Designing a minibinder for a Xanthomonas RES domain-containing protein

The binder covers a patch of strands and loops on a RES domain-containing protein from Xanthomonas, a surface that mixes exposed aromatic rings with polar and charged side chains. The binder has 86 residues and meets this patch with its strands, loops and a helix. All structures and binding outcomes here come from computation, not measurement.

Target sequence: MTVIEIFPSAGVGLVKLGMSRAEVHAVMGAPSTSFRKVPTSAYPTDAWHHNGFQVFYGGIEPSVEFIELSANCGFEVLCLGQRVFSTPASRLVEKFLAVTPFDSFDKELGYSYVFPALELALWRPDMEEPQGEYFSTVDIGCVGYFSRKIPAESTGET

Starting binder: MAKFIVKELNDSQLELIIEKGDKIYRAIVSMRDFNSILREEGVKISKWEEYEAEGEKDGDRVRLKMEIDGKKVEMELTDLYIEEIN

Backbone model:
Amino acid sequence: MTVIEIFPSAGVGLVKLGMSRAEVHAVMGAPSTSFRKVPTSAYPTDAWHHNGFQVFYGGIEPSVEFIELSANCGFEVLCLGQRVFSTPASRLVEKFLAVTPFDSFDKELGYSYVFPALELALWRPDMEEPQGEYFSTVDIGCVGYFSRKIPAESTGET
Amino acid sequence: MAKFIVKELNDSQLELIIEKGDKIYRAIVSMRDFNSILREEGVKISKWEEYEAEGEKDGDRVRLKMEIDGKKVEMELTDLYIEEIN
């Protein structure tokens, strides 16, 4: 299985946050599919690997602002030395928490963990074993993507 | 009246297939958002398959009625990019 590394707030593998769509296509090739989730999307979302690697564009001259990887993307995904989709969710959260806190006011907490300082979010459809043992997706945003939306007090201690 | 099929597209997304009259439409919906609405109704789907539903399509919004594990659920999804595919 090919290894791909997440660089928080910076990119995933050869895809960098801030790239133009043409630059993404130059490094990734033509997407397998493209789609929009909302009518107001400036560009379609580009997808590869059975939609397991998705690149979202934003801004006036659109550039990559958000990347989502799913567990079925066909890569061994590394972030901060951890195997994102093959490390048990509780252990992965502990490892990331040792680096920086998550948003403790996330209304989907447990299913979702947002780490503002990393511009990164983890999600799973269920918190209970066996279905909740691993995360299903990881989201990577440009600087400010998650952190600008989170009130400062949300990352306080327990 | 429209007929809906809601099915897993990948680990994070659902595909919504909409039959209305002679036309077939498609939208992609966040599994996270859909599951959040279901949880508010006391329903949990941890591993998606395929579900049938009924309801209405109105522009970029849909209203779905479905039954999951004997429980009837009604929801409204708005701001969808709905594409005719036939």
């Amino acid at each position: 299985m090919t290894v791909i590394e997440i660089f928080p707030s910076a990119g995933v593998g050869l895809v960098k946050l801030g790239m133009s769509r043409a630059e993404v296509h130059a490094v990734m090739g033509a997407p397998s599919t493209s789609f929009r989730k909302v009518p107001t999307s400036a560009y379609p979302t580009d997808a590869w690997h059975h939609n397991g690697f998705q690149v979202f564009y934003g801004g006036i001259e659109p550039s990559v602002e958000f990347i989502e990887l799913s567990a079925n993307c066909g890569f061994e995904v590394l972030c901060l030395g951890q195997r994102v989709f093959s490390t048990p969710a509780s252990r992965l959260v502990e490892k990331f928490l040792a680096v920086t806190p998550f948003d403790s006011f996330d209304k989907e907490l447990g299913y979702s963990y947002v780490f503002p300082a990393l511009e990164l979010a983890l999600w799973r459809p269920d918190m209970e074993e066996p279905q909740g043992e691993y995360f299903s997706t990881v989201d990577i945003g440009c600087v400010g993507y998650f952190s600008r939306k989170i009130p400062a007090e949300s990352t306080g201690e327990t | 009246m429209a007929k809906f099929i809601v099915k897993e597209l990948n680990d994070s997304q659902l595909e919504l297939i909409i039959e209305k009259g002679d036309k077939i439409y498609r939208a992609i919906v966040s599994m996270r958002d859909f599951n959040s609405i279901l949880r508010e109704e006391g329903v949990k789907i941890s591993k998606w398959e395929e579900y049938e539903a009924e309801g209405e399509k109105d522009g970029d919004r849909v209203r779905l009625k479905m039954e999951i594990d004997g429980k009837k659920v009604e929801m409204e999804l708005t701001d969808l990019y709905i594409e005719e595919i036939n």

Every mutation is in the binder. Each variant is built on and compared with the current lead, which at first is the starting design.

1. What happens to binding in the variant with S46->Q and Y81->D? Result: It is predicted to fall sharply. Binder S46 hydrogen-bonds to target D126, while Y81 lies against target R36, K37 and V38 and pairs backbones with K37. The variant has no reliable modelled pose, so its new contacts are unknown. Trading a broad ring for a small acid may be costly, but either mutation could be responsible. Neither is kept.

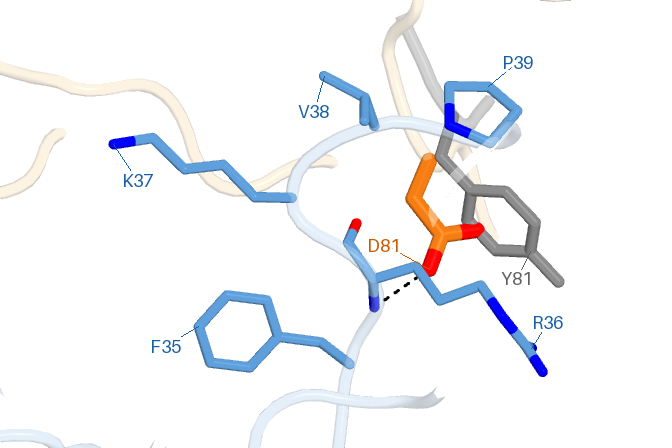
Y81->D beside target R36, K37 and V38, with the old side chain gray, the new one orange and target residues blue. In every panel, a dashed line is a polar contact in that particular model; a bond that most other predictions lack is treated as absent in the text.

2. Is K44->L an improvement or a regression over the current lead? Result: Neither; predicted binding is on par. The lysine forms salt bridges with target D126 and E128, whereas leucine only grazes target Y111, P125 and D126. Those charge pairs seem to add little, perhaps because water competes for them. K44 stays.

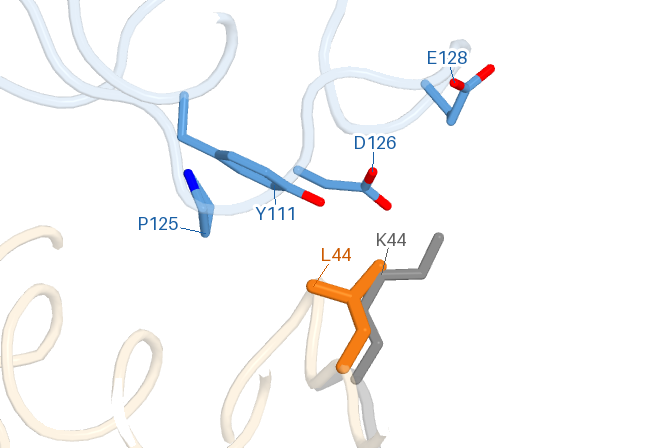
K44->L with target Y111, P125, D126 and E128.

3. Suppose L9->F is present. Does the design become a poorer binder? Result: No, it is predicted to be a better one. Leucine, in the first strand, just brushes target N51, while phenylalanine reaches target F35. Placing a ring against that exposed aromatic plausibly buries more nonpolar surface. This variant becomes the current lead.

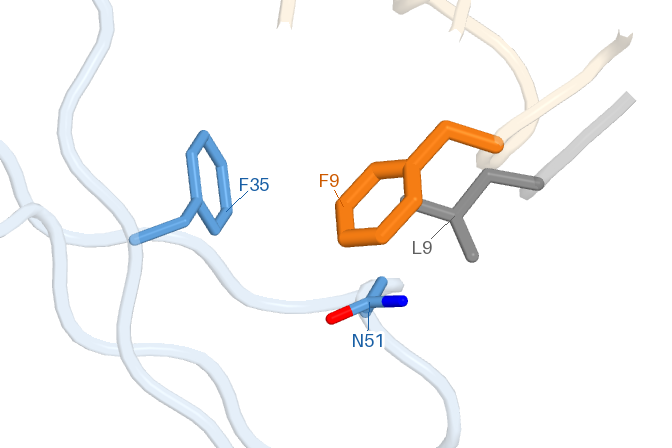
L9->F with target F35 and N51.

4. Before L80->E goes on the order sheet, does it hurt binding? Result: Yes, predicted binding suffers badly. The loop leucine has only glancing contact with target K37 and P39. Glutamate gains a salt bridge to K37, but the pose shifts: binder F9 leaves target F35 for H50, and binder S12 loses its hydrogen bond to target E68. The new charge pair apparently cannot make up for the rearrangement. L80 stays.

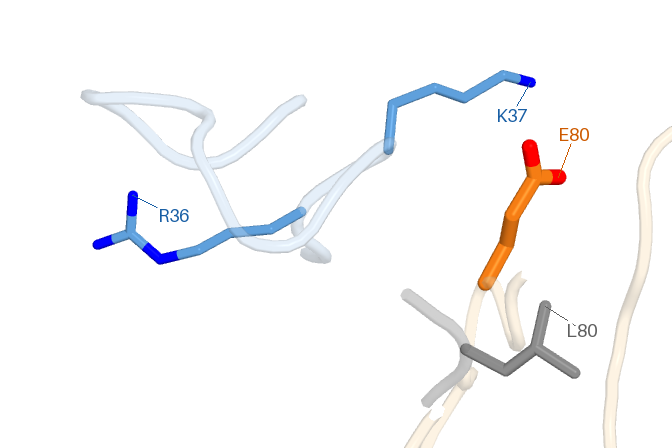
L80->E near target R36 and K37, with the old binder laid onto the new pose.

5. How does Q13->N with R32->K rate: helps, hurts or neutral? Result: It helps, according to the prediction. In the second strand, glutamine hydrogen-bonds to target Q54, while the shorter asparagine bonds to K37, Q54 and E68. In the helix, lysine keeps arginine's contacts with target S112 and W123 and also rests against E108. Nearby, binder D11 gains backbone hydrogen bonds to target N72 and S136, and binder S12 switches from target E68 to S70. This comparison cannot divide the credit, and both mutations enter the current lead.

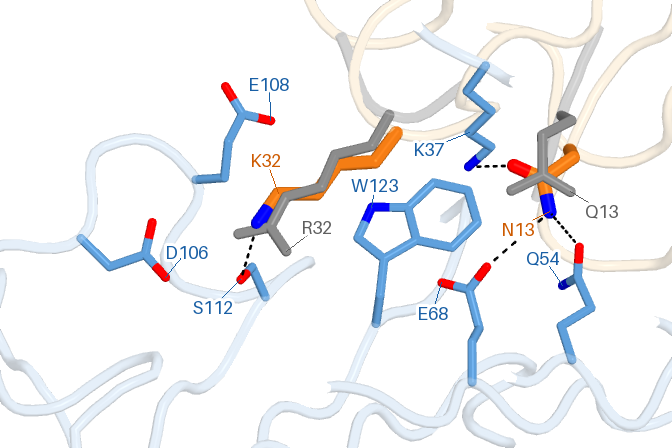
Q13->N and R32->K with target K37, Q54, E68, E108, S112 and W123.

6. What happens to binding when I28->F joins L80->E? Result: It likely drops a long way. Isoleucine, in the third strand, touches target F35 and K37, but phenylalanine keeps only F35. Glutamate at 80 finds no lasting partner this time. Since L80->E is damaging alone, the ring cannot be singled out, and L80 may matter mainly for shaping the binder's own loop. Both are dropped.

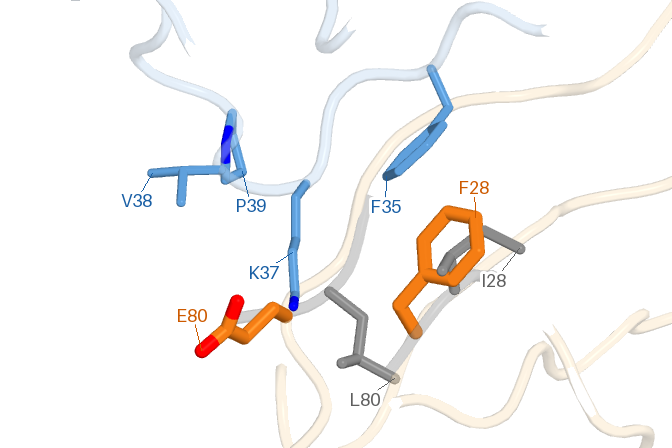
I28->F and L80->E with target F35, K37, V38 and P39.

7. Is N13->D with D79->I an improvement or a regression? Result: A large predicted regression. Binder N13 bonds to target K37, Q54 and E68, and D79 rests on target V38; the variant yields no trustworthy pose to compare. Aspartate lacks the amide's hydrogen-bond donor and would bring negative charge near E68, a plausible cause, though D79->I may contribute. The current lead stands.

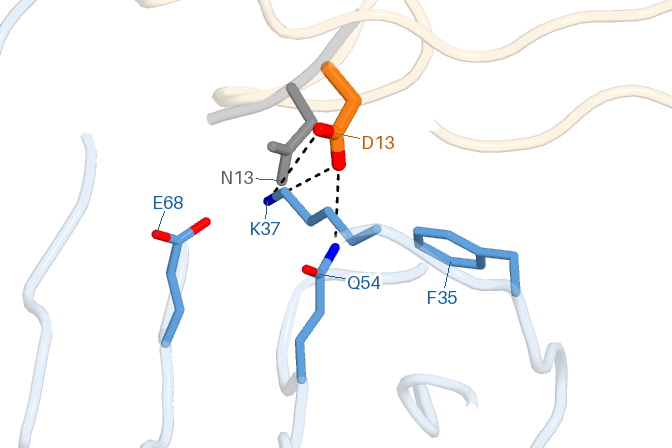
N13->D with target F35, K37, Q54 and E68.

8. Suppose D11->M and R39->Y are present. Is the design a poorer binder? Result: No, it is predicted to be about as good as before. Methionine loses aspartate's side-chain hydrogen bond to target N72, but keeps the backbone bonds to N72 and S136 and lies against A71. In the helix, tyrosine gives up arginine's salt bridge to target E108, stays on Y111 and hydrogen-bonds to the P125 backbone. Binder K32 now forms a salt bridge with E108, so gains may offset losses. Neither mutation is carried forward.

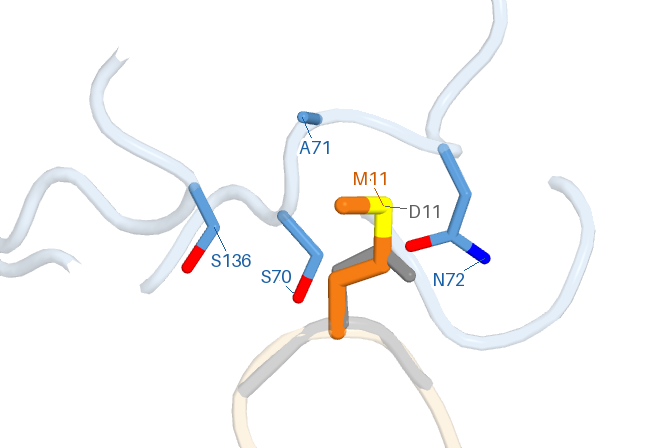
D11->M with target S70, A71, N72 and S136.

9. Before E76->P is ordered, does it hurt binding? Result: No, it is essentially neutral in the model. Neither residue at this strand position holds a contact with the target. Proline often disrupts strands, yet here small gains and losses elsewhere leave no clear net effect. E76 stays.

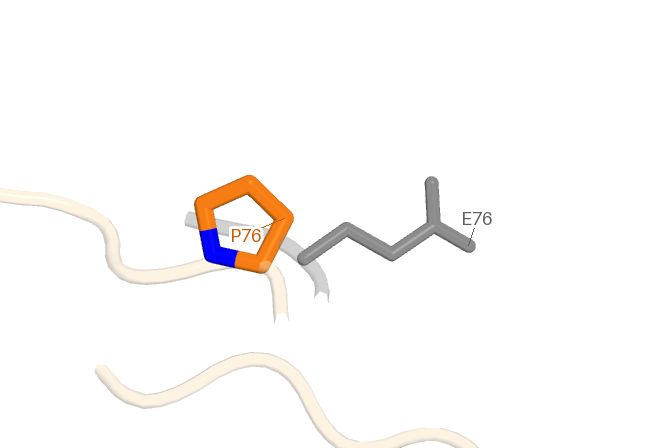
E76->P, with no target residue close enough to be drawn.

10. How does D11->H with I28->L rate: helps, hurts or neutral? Result: It hurts predicted binding. Histidine sits against target S70, A71 and N72 but lacks the backbone bonds to N72 and S136 that aspartate and methionine both make. Binder S12 changes partners too, and leucine at 28 keeps target F35 while losing K37. Either mutation could account for the decline, and neither is kept.

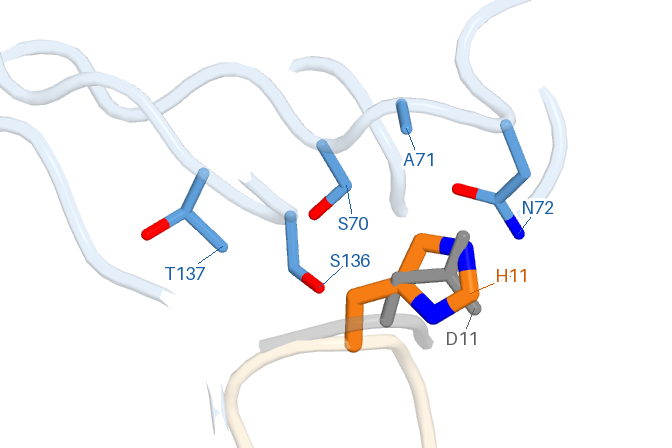
D11->H with target S70, A71, N72, S136 and T137.

11. What happens to binding in the R39->F variant? Result: It likely goes down steeply. Phenylalanine still touches target Y111, but the salt bridge to E108 disappears, as do the hydrogen bonds from binder D11 to target N72. Unlike the tyrosine tolerated alongside D11->M, this ring has no hydroxyl to offer the target's P125 backbone. The position therefore seems to need some polar attachment. R39 stays.

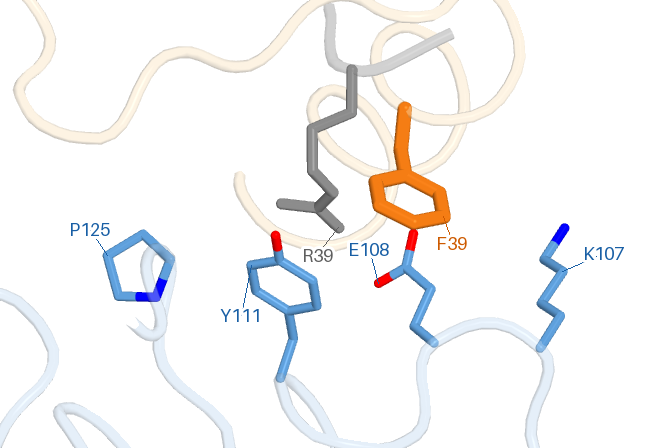
R39->F with target K107, E108, Y111 and P125.

12. Is the reversal K32->R an improvement or a regression over the current lead? Result: A predicted regression. Arginine stays on target W123 and gains a salt bridge to D139, but gives up lysine's contacts with E108 and S112. Binder D11 also loses its backbone bond to target N72. With N13 in place, the slimmer lysine appears to fit better, which suggests it contributes to the gain in variant 5. K32 stays.

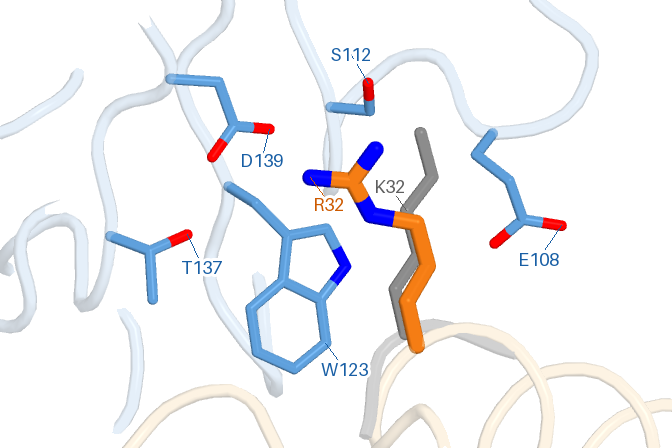
K32->R with target E108, S112, W123, T137 and D139.

13. Suppose I28->L and N35->Q are present. Does the design become a poorer binder? Result: Yes, a much poorer one by prediction. Glutamine in the helix settles against target W123 and P125, which asparagine only skims. Leucine again loses target K37, and binder D11 loses hydrogen bonds to target N72. Isoleucine's branched shape may suit this strand better, but position 28 never changes alone, so the blame is uncertain. Both are dropped.

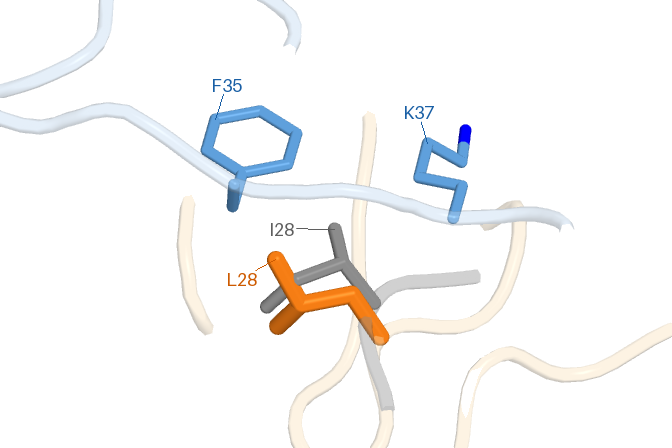
I28->L with target F35 and K37.

14. Before Y81->H goes on the order sheet, does it hurt binding? Result: No, the predicted effect is about neutral. Histidine preserves tyrosine's packing on target R36, K37 and V38 and its backbone bond to K37, while losing P39. A smaller flat ring seems enough to cover this loop. Y81 stays.

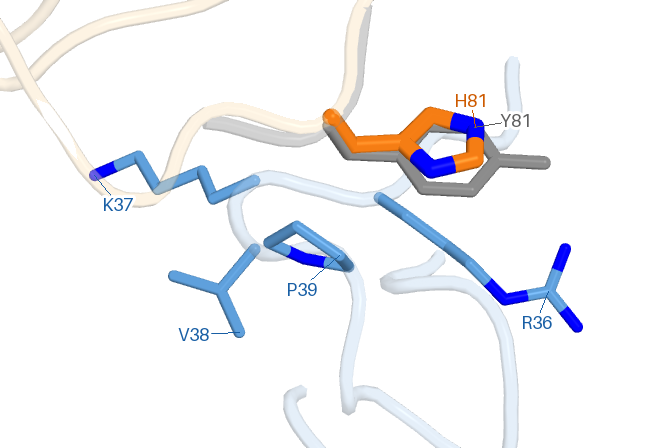
Y81->H with target R36, K37, V38 and P39.

15. How does S30->G rate: helps, hurts or neutral? Result: It hurts predicted binding severely. Serine and glycine both make only faint contact with target K37, so local contacts do not explain the loss. Glycine may loosen the third strand, which would fit binder D11 losing its backbone bonds to target N72 and S136. S30 stays.

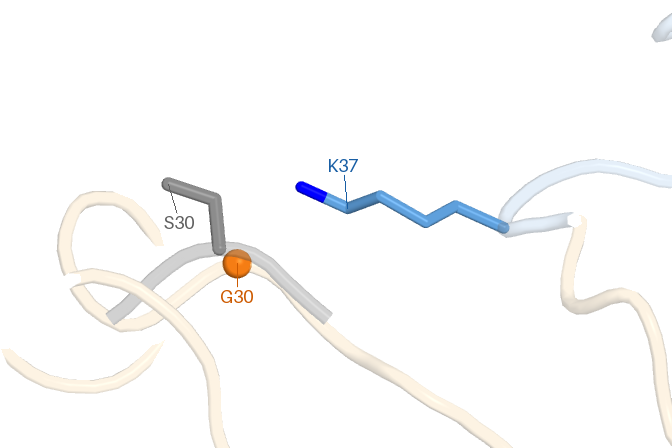
S30->G with target K37.

The best design overall is variant 5, carrying L9->F, Q13->N and R32->K. It has a confidently modelled interface and is predicted to bind far better than the starting design.

Final binder: MAKFIVKEFNDSNLELIIEKGDKIYRAIVSMKDFNSILREEGVKISKWEEYEAEGEKDGDRVRLKMEIDGKKVEMELTDLYIEEIN

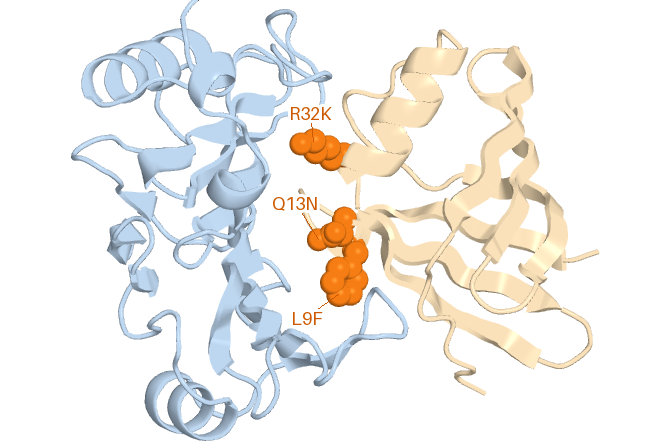
The whole final complex, with the target pale blue, the binder pale orange and the side chains that differ from the start as orange spheres.

What does this target want from a binder? The predictions favor an aromatic ring at binder position 9 against target F35, with isoleucine retained at 28. They favor a short neutral amide at 13 among target K37, Q54 and E68, and a loop at 11 and 12 that holds its hydrogen bonds to target S70, N72 and S136. On the helix, lysine suits position 32 beside target W123, and 39 appears to need a side chain that both packs on target Y111 and makes a polar bond, as arginine does. At 81, either tyrosine or histidine covers the target loop from R36 to V38.

Positions 44 and 76 look tolerant. The predictions argue against glutamate at 80, glycine at 30, phenylalanine at 39 and arginine at 32, and less certainly against aspartate at 13 or 81, each tried only in a pair. A new salt bridge offers no assurance of better predicted binding when established contacts are lost along the way.